# Tuning an antibody against a Rieske domain-containing protein

The target, a Rieske domain-containing protein: MSDRRCPAAHLDDPTVCGGPVVVTVLDRFNAGADGCEHHGARLLASLDGGRIYPLPDAPPGASIRVFKAAASIRPFCWLDGPRTAPSQLSRAENHTQSGR

The starting antibody Fv, numbered sequentially along each chain: VH: QVQLVQSGAEVKKPGASVKVSCKASGYTSTFDYVNWMRQAPGQGLEWMGWINTNTGKTTYADKFQGRVTFTLDTSISTAYMELSRLRSDDTAVYYCARRGGAIPYLAYWGQGTLVTVSS VL: DVVMTQSPLSLPVTLGQPASISCRSSQSLVHSSGVTLLHWYLQKPGQSPQLLIYLVSNRASGVPDRFSGSGSGTDFTLKISRVEAEDVGVYYCMQWLGSSITFGQGTKLEIK

Every structure and every effect on binding described here is a computational prediction, not a measurement.

## Mutant 1

Q: What happens with serine in place of heavy-chain Asp32, lysine in place of heavy-chain Arg99, threonine in place of heavy-chain Tyr105 and asparagine in place of light-chain Ser33?

A: Predicted affinity falls sharply, so the starting design remains the current lead. Lys99 keeps the salt bridge to target Asp34. Asn33 still hydrogen-bonds to the backbone of target Ile52 but stops packing against that residue, and heavy-chain Ile103 loses target Asn30. Positions 32 and 105 make no stable target contact in either form. These modest shifts don't explain so large a fall.

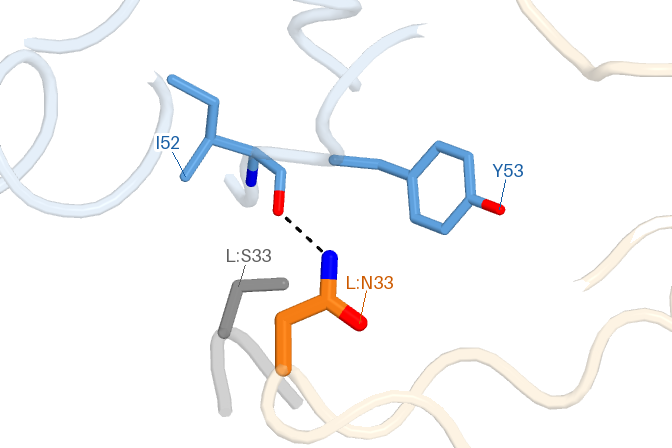
Asparagine (new, orange) in place of light-chain Ser33 (old, gray), with target Ile52 and Tyr53 in blue. Only one of the repeated predictions is pictured each time, with dashes for its possible hydrogen bonds; the text follows the consensus of the predictions, so the two can differ.

## Mutant 2

Q: How does the heavy chain take tyrosine in place of Trp50 and asparagine in place of Arg99?

A: Predicted affinity falls steeply. In the current lead, Trp50 lays its broad ring against target Pro56 and Asp57, while Arg99 pairs with target Asp34. The mutant has no reliable bound structure, but a smaller ring and a missing positive charge could weaken both sites.

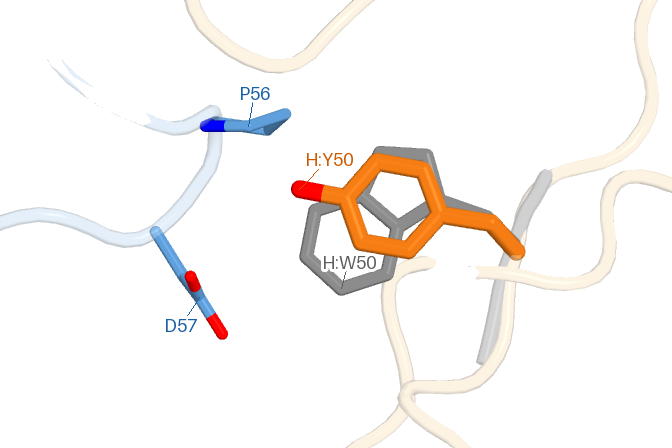
Tyrosine in place of heavy-chain Trp50, overlaid on the current lead's pose beside target Pro56 and Asp57.

## Mutant 3

Q: What about glycine in place of Tyr33 and valine in place of Ile103 in the heavy chain, with tyrosine in place of Ser33 and aspartate in place of Asn58 in the light chain?

A: There is a large fall in predicted affinity, and the antibody's placement becomes uncertain. Heavy-chain Tyr33 normally rests on target Leu55, Pro56 and Asp57, hydrogen-bonding to the last, and glycine has no side chain to do this. The other mutations alter residues touching target Leu26, Asn30 and Ile52, so the blame may be shared.

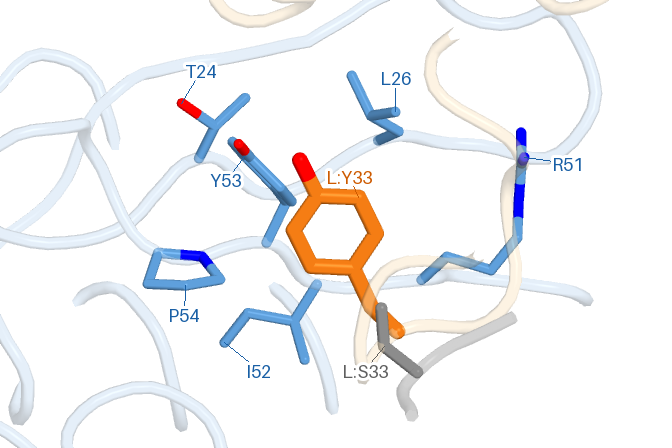
Tyrosine in place of light-chain Ser33, overlaid on the current lead's pose near target Arg51, Ile52, Tyr53 and Pro54.

## Mutant 4

Q: What follows from glycine in place of heavy-chain Arg99 and glutamate in place of light-chain Asn58?

A: Predicted affinity falls far below the current lead's. Glycine cannot form the salt bridge to target Asp34, and the longer, charged glutamate may not reproduce the hydrogen bond from Asn58 to target Asn30. No dependable complex emerges to check this against.

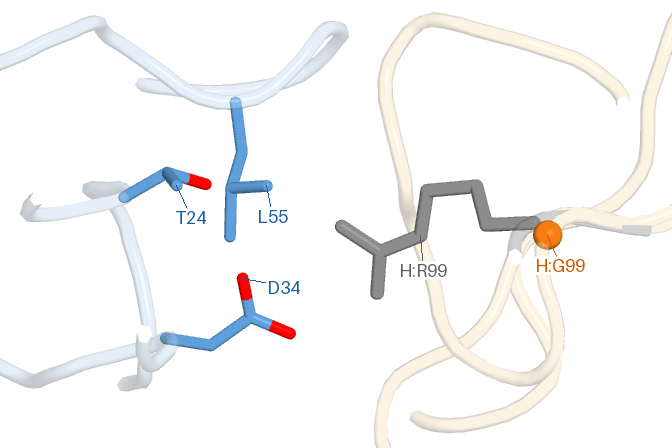
Glycine in place of heavy-chain Arg99, overlaid on the current lead's pose with target Thr24, Asp34 and Leu55.

## Mutant 5

Q: How do tyrosine in place of heavy-chain Trp50 and arginine in place of heavy-chain Ala102 fare?

A: Together they bring a steep fall in predicted affinity, with no clear binding mode. Ala102 nestles against target Thr24, Gly32 and Ala33, making a backbone hydrogen bond to Thr24. Arginine may be too long for that spot, while tyrosine may cover target Pro56 and Asp57 less fully than tryptophan.

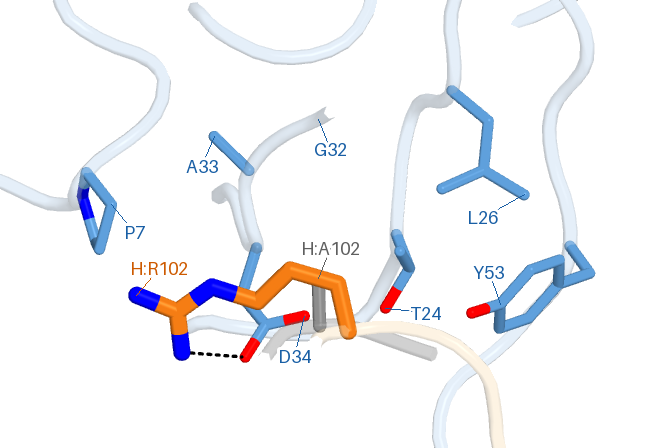
Arginine in place of heavy-chain Ala102, among target residues including Thr24, Gly32, Ala33 and Asp34.

## Mutant 6

Q: What if the heavy chain has lysine in place of Tyr33 and aspartate in place of Arg99, and the light chain valine in place of Leu37 and methionine in place of Gly98?

A: Predicted affinity falls heavily, and the new contacts cannot be read reliably. Aspartate would bring a like charge toward target Asp34, and lysine lacks the ring that covers target Leu55 through Asp57. Both light-chain mutations also change partners of target Tyr53, which packs with Leu37 and bonds to the Gly98 backbone.

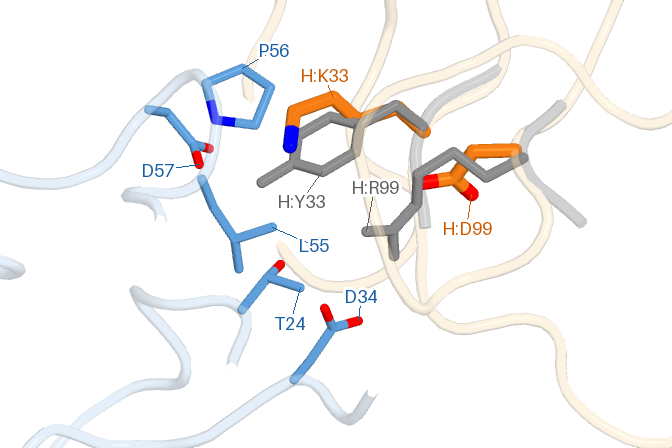
Lysine and aspartate in place of heavy-chain Tyr33 and Arg99, overlaid on the current lead's pose near target Asp34, Pro56 and Asp57.

## Mutant 7

Q: How does the light chain take threonine in place of Leu37 and serine in place of Leu97?

A: Predicted affinity rises, and both mutations enter the current lead. Thr37 lies against target Tyr53, as leucine does. Where Leu97 only grazes that tyrosine, Ser97 makes a backbone hydrogen bond to it. A smaller side chain may let the loop settle into bonding position, though neither mutation is tested alone.

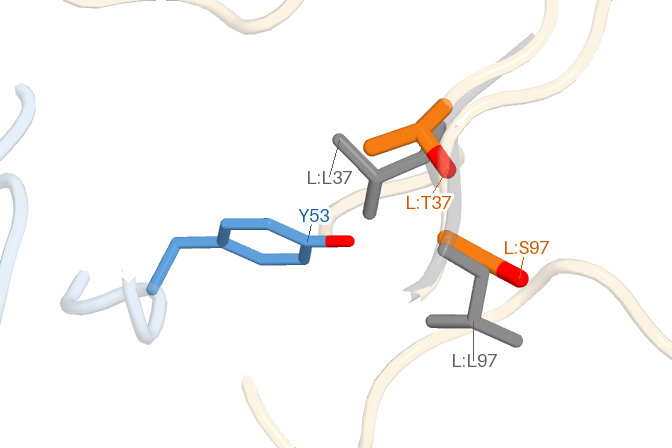
Threonine and serine in place of light-chain Leu37 and Leu97, with target Tyr53.

## Mutant 8

Q: What comes of serine in place of heavy-chain Thr30 and glycine in place of heavy-chain Lys57?

A: Predicted affinity holds about level, and the current lead stands. Ser30 brushes target Arg4, whereas Thr30 has no lasting contact. Glycine gives up the lysine's packing against target Asp57, and heavy-chain Ala102 loses its hold on target Thr24. Those contacts appear dispensable here.

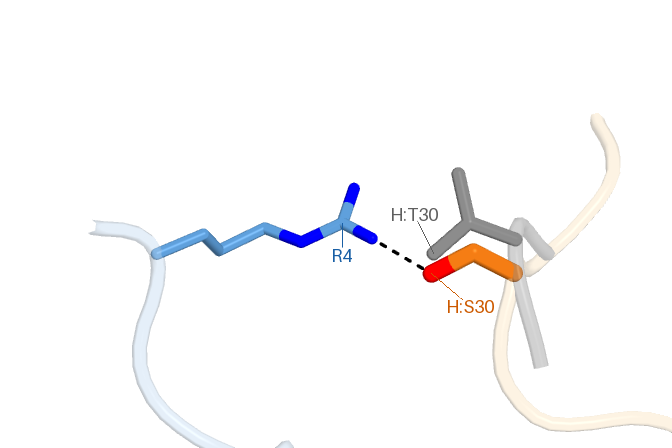
Serine in place of heavy-chain Thr30, with target Arg4.

## Mutant 9

Q: What about serine in place of heavy-chain Arg99 and asparagine in place of light-chain Ser33?

A: The result is a sharp fall in predicted affinity and an unresolved binding mode. Serine is short and neutral, so it cannot form the salt bridge to target Asp34. Asn33, which alters a contact with target Ile52, also appears in mutant 1 and may contribute.

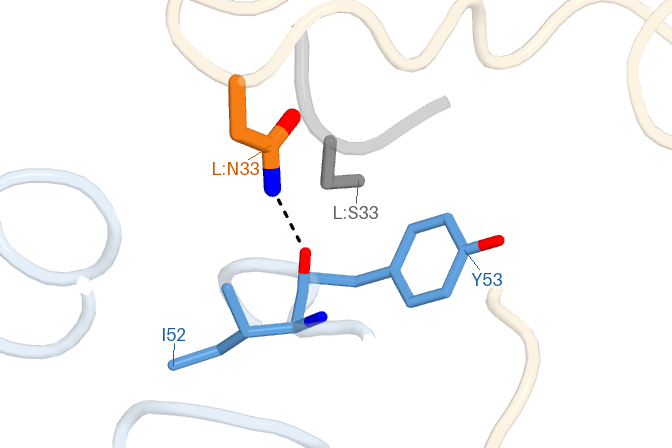
Asparagine in place of light-chain Ser33, beside target Ile52 and Tyr53.

## Mutant 10

Q: What happens with serine in place of both Arg99 and Ala102 in the heavy chain?

A: Predicted affinity falls a long way, leaving no trustworthy bound structure. Ser102 adds a hydroxyl where alanine fits closely against target Gly32 and Ala33. The lost charge pairing with target Asp34 is a recurring suspect, although Arg99 never changes on its own.

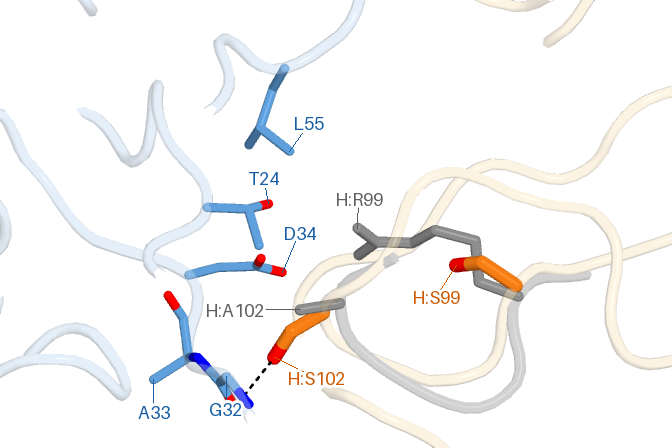
Serine in place of heavy-chain Ala102 and Arg99, near target Thr24, Gly32, Ala33 and Asp34.

## Mutant 11

Q: How does the light chain fare with leucine in place of His31, threonine in place of Asn58, phenylalanine in place of Ser97 and tyrosine in place of Ser99?

A: Predicted affinity falls steeply. Leu31 keeps the histidine's contact with target Tyr53 but loses Pro54, Phe97 forfeits the backbone hydrogen bond to Tyr53, and heavy-chain Ala102 stops packing against target Thr24. Thr58 still bonds to target Asn30, and Tyr99 gains packing against target Pro56 and Asp57. The losses seem to outweigh that gain.

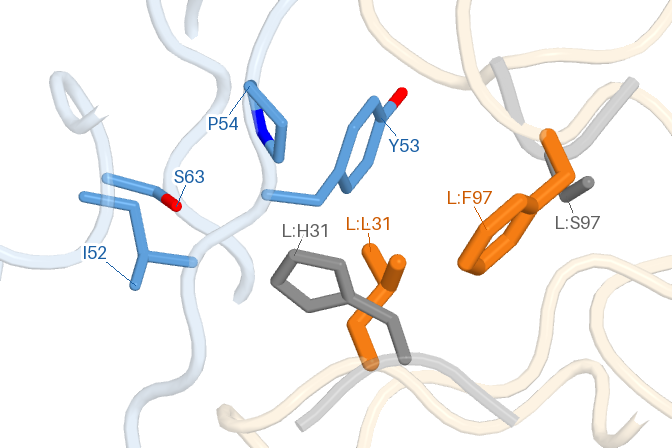
Leucine and phenylalanine in place of light-chain His31 and Ser97, with target Ile52, Tyr53, Pro54 and Ser63.

## Mutant 12

Q: What if the heavy chain has serine in place of Thr30, glycine in place of Lys57 and leucine in place of Tyr105, alongside leucine in place of light-chain Thr37?

A: A rise in predicted affinity makes this the current lead. The restored Leu37 meets target Tyr53, as threonine does, while none of the new heavy-chain residues holds a target contact. Some packing against target Thr24, Asn30 and Asp57 disappears, as does the backbone bond from light-chain Trp96 to Tyr53.

The contacts therefore don't explain the rise. Since Ser30 and Gly57 together are neutral in mutant 8, one or both leucines are the likelier cause.

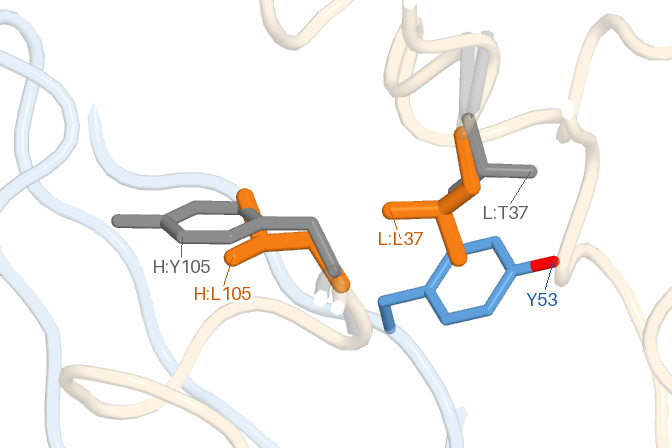
Leucine in place of light-chain Thr37 and heavy-chain Tyr105, with target Tyr53.

## Mutant 13

Q: What do tryptophan in place of light-chain His31 and methionine in place of light-chain Ser99 do?

A: Predicted affinity falls, though less severely than in mutant 11. Trp31 retains the contacts with target Tyr53 and Pro54, and Met99 merely skims target Pro56, like serine. The extra bulk adds no partners, but the contacts reveal no clear reason for the fall.

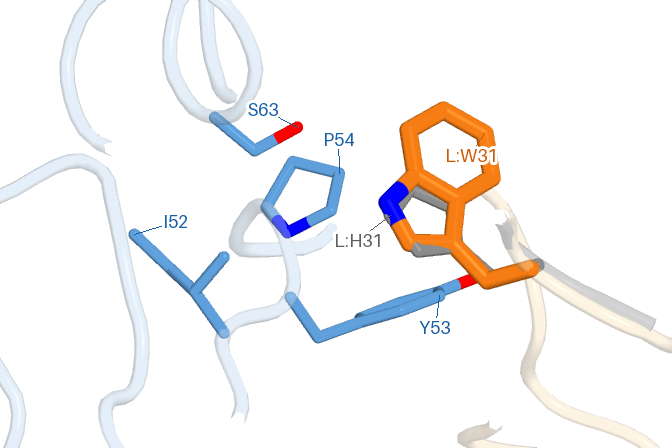
Tryptophan in place of light-chain His31, near target Ile52, Tyr53, Pro54 and Ser63.

## Mutant 14

Q: What follows from tyrosine in place of heavy-chain Phe31, lysine in place of light-chain Leu37 and Tyr54, and leucine in place of light-chain Trp96?

A: Predicted affinity takes a large fall, and the complex becomes ill-defined. In the current lead, Phe31 sits against target Pro7 and Val21, Leu37 against target Tyr53, and Trp96 against target Pro56, while Tyr54 just reaches target Asn30. Adding polarity or removing ring surface probably suits these largely hydrophobic contacts poorly.

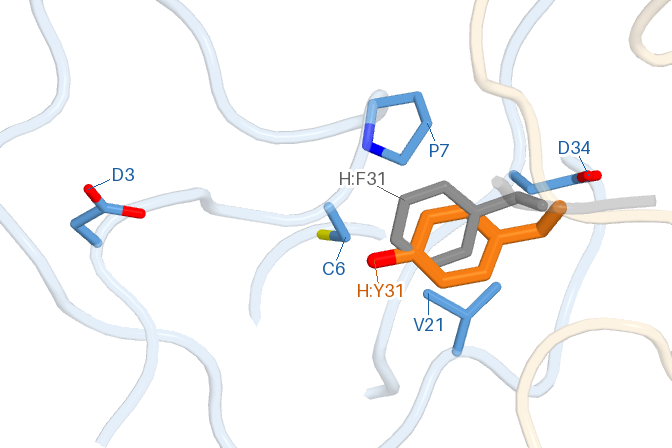
Tyrosine in place of heavy-chain Phe31, among target residues including Cys6, Pro7 and Val21.

## Mutant 15

Q: What about phenylalanine in place of heavy-chain Ala102, isoleucine in place of light-chain His31, and tyrosine in place of light-chain Trp96 and Gly98?

A: Predicted affinity falls sharply. Phe102 reaches beyond target Gly32 and Ala33 to Thr24, Leu26 and Asp34, and Tyr96 keeps target Pro56. However, Ile31 loses target Pro54 and Tyr98 finds no stable partner. Light-chain Leu55 also leaves target Asn30, and light-chain Ser97 loses its bond to target Tyr53. Wider contact at one position need not mean a better overall fit.

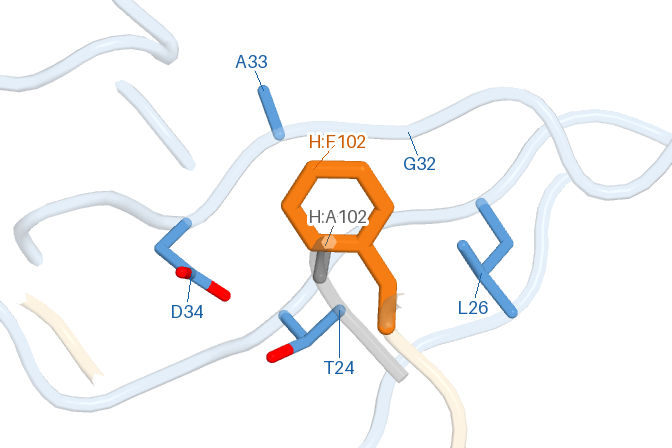
Phenylalanine in place of heavy-chain Ala102, with target Thr24, Leu26, Gly32, Ala33 and Asp34.

## Mutant 16

Q: How does the light chain take leucine in place of Val30 and phenylalanine in place of Leu37?

A: Predicted affinity rises, and the pair joins the current lead. Position 30 has no persistent target contact either way, while Phe37 takes over the packing against target Tyr53. That tyrosine also gains packing from heavy-chain Pro104 and a backbone hydrogen bond from heavy-chain Ala102, which releases target Thr24. Light-chain Ser33 and Ser97 lose their bonds to target Ile52 and Tyr53, respectively.

An aromatic neighbour plausibly seats the tyrosine ring more snugly, although an indirect effect of Leu30 cannot be excluded.

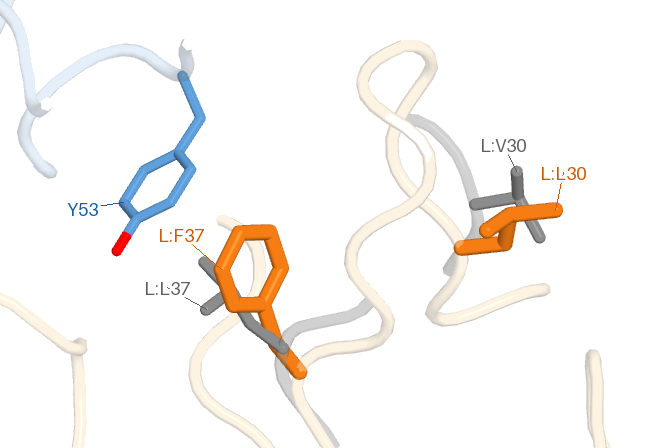
Phenylalanine and leucine in place of light-chain Leu37 and Val30, with target Tyr53.

## Mutant 17

Q: What comes of serine in place of heavy-chain Pro104 and isoleucine in place of light-chain Ser33?

A: Predicted affinity falls far, with no convincing bound arrangement. Pro104 leans on target Tyr53, and proline restricts backbone motion, so serine may cost both packing and loop shape. Isoleucine may also crowd a spot where Ser33 lightly contacts target Arg51, Ile52 and Tyr53.

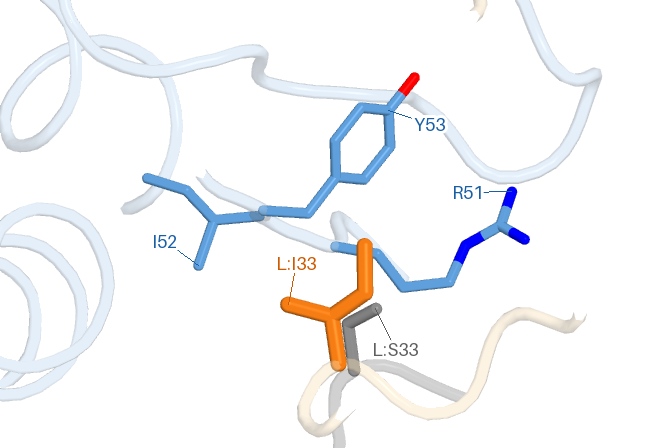
Isoleucine in place of light-chain Ser33, overlaid on the current lead's pose beside target Arg51, Ile52 and Tyr53.

## The final design

Mutant 16 is the best overall, with predicted affinity far above the starting design's. It carries heavy-chain Ser30, Gly57 and Leu105, and light-chain Leu30, Phe37 and Ser97.

Its sequence: VH: QVQLVQSGAEVKKPGASVKVSCKASGYTSSFDYVNWMRQAPGQGLEWMGWINTNTGGTTYADKFQGRVTFTLDTSISTAYMELSRLRSDDTAVYYCARRGGAIPLLAYWGQGTLVTVSS VL: DVVMTQSPLSLPVTLGQPASISCRSSQSLLHSSGVTFLHWYLQKPGQSPQLLIYLVSNRASGVPDRFSGSGSGTDFTLKISRVEAEDVGVYYCMQWSGSSITFGQGTKLEIK

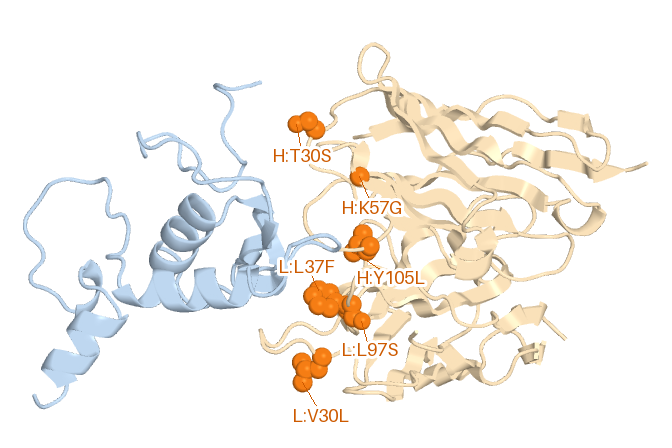
The final complex, with the target pale blue, the antibody pale orange and side chains that differ from the start as orange spheres.

## What this target wants

The predictions favor a close enclosure of target Tyr53 by rings and nonpolar side chains: light-chain His31, Val35 and Phe37, with heavy-chain Pro104. A small residue at heavy-chain 102 fits against target Gly32 and Ala33 while its backbone bonds to the tyrosine. Individual hydrogen bonds in this region seem exchangeable.

They also favor keeping heavy-chain Arg99 opposite target Asp34. Every mutant replacing it, even with lysine, scores much lower in predicted affinity, though each has other mutations too. Aromatic heavy-chain Tyr33 and Trp50 and light-chain Trp96 cover target Pro56, and heavy-chain Tyr33 and Asn52 hydrogen-bond to target Asp57. Hydrophobic heavy-chain Phe31 meets target Pro7 and Val21, and heavy-chain Ile103 meets target Leu26.

Judging from these combined mutations, the predictions argue against shrinking those aromatic side chains, enlarging heavy-chain Ala102 or light-chain Ser33, replacing light-chain His31, or putting a charge at light-chain 37. The predicted gains come with the main contacts preserved, through adjustments around target Tyr53 and at the margins of the interface.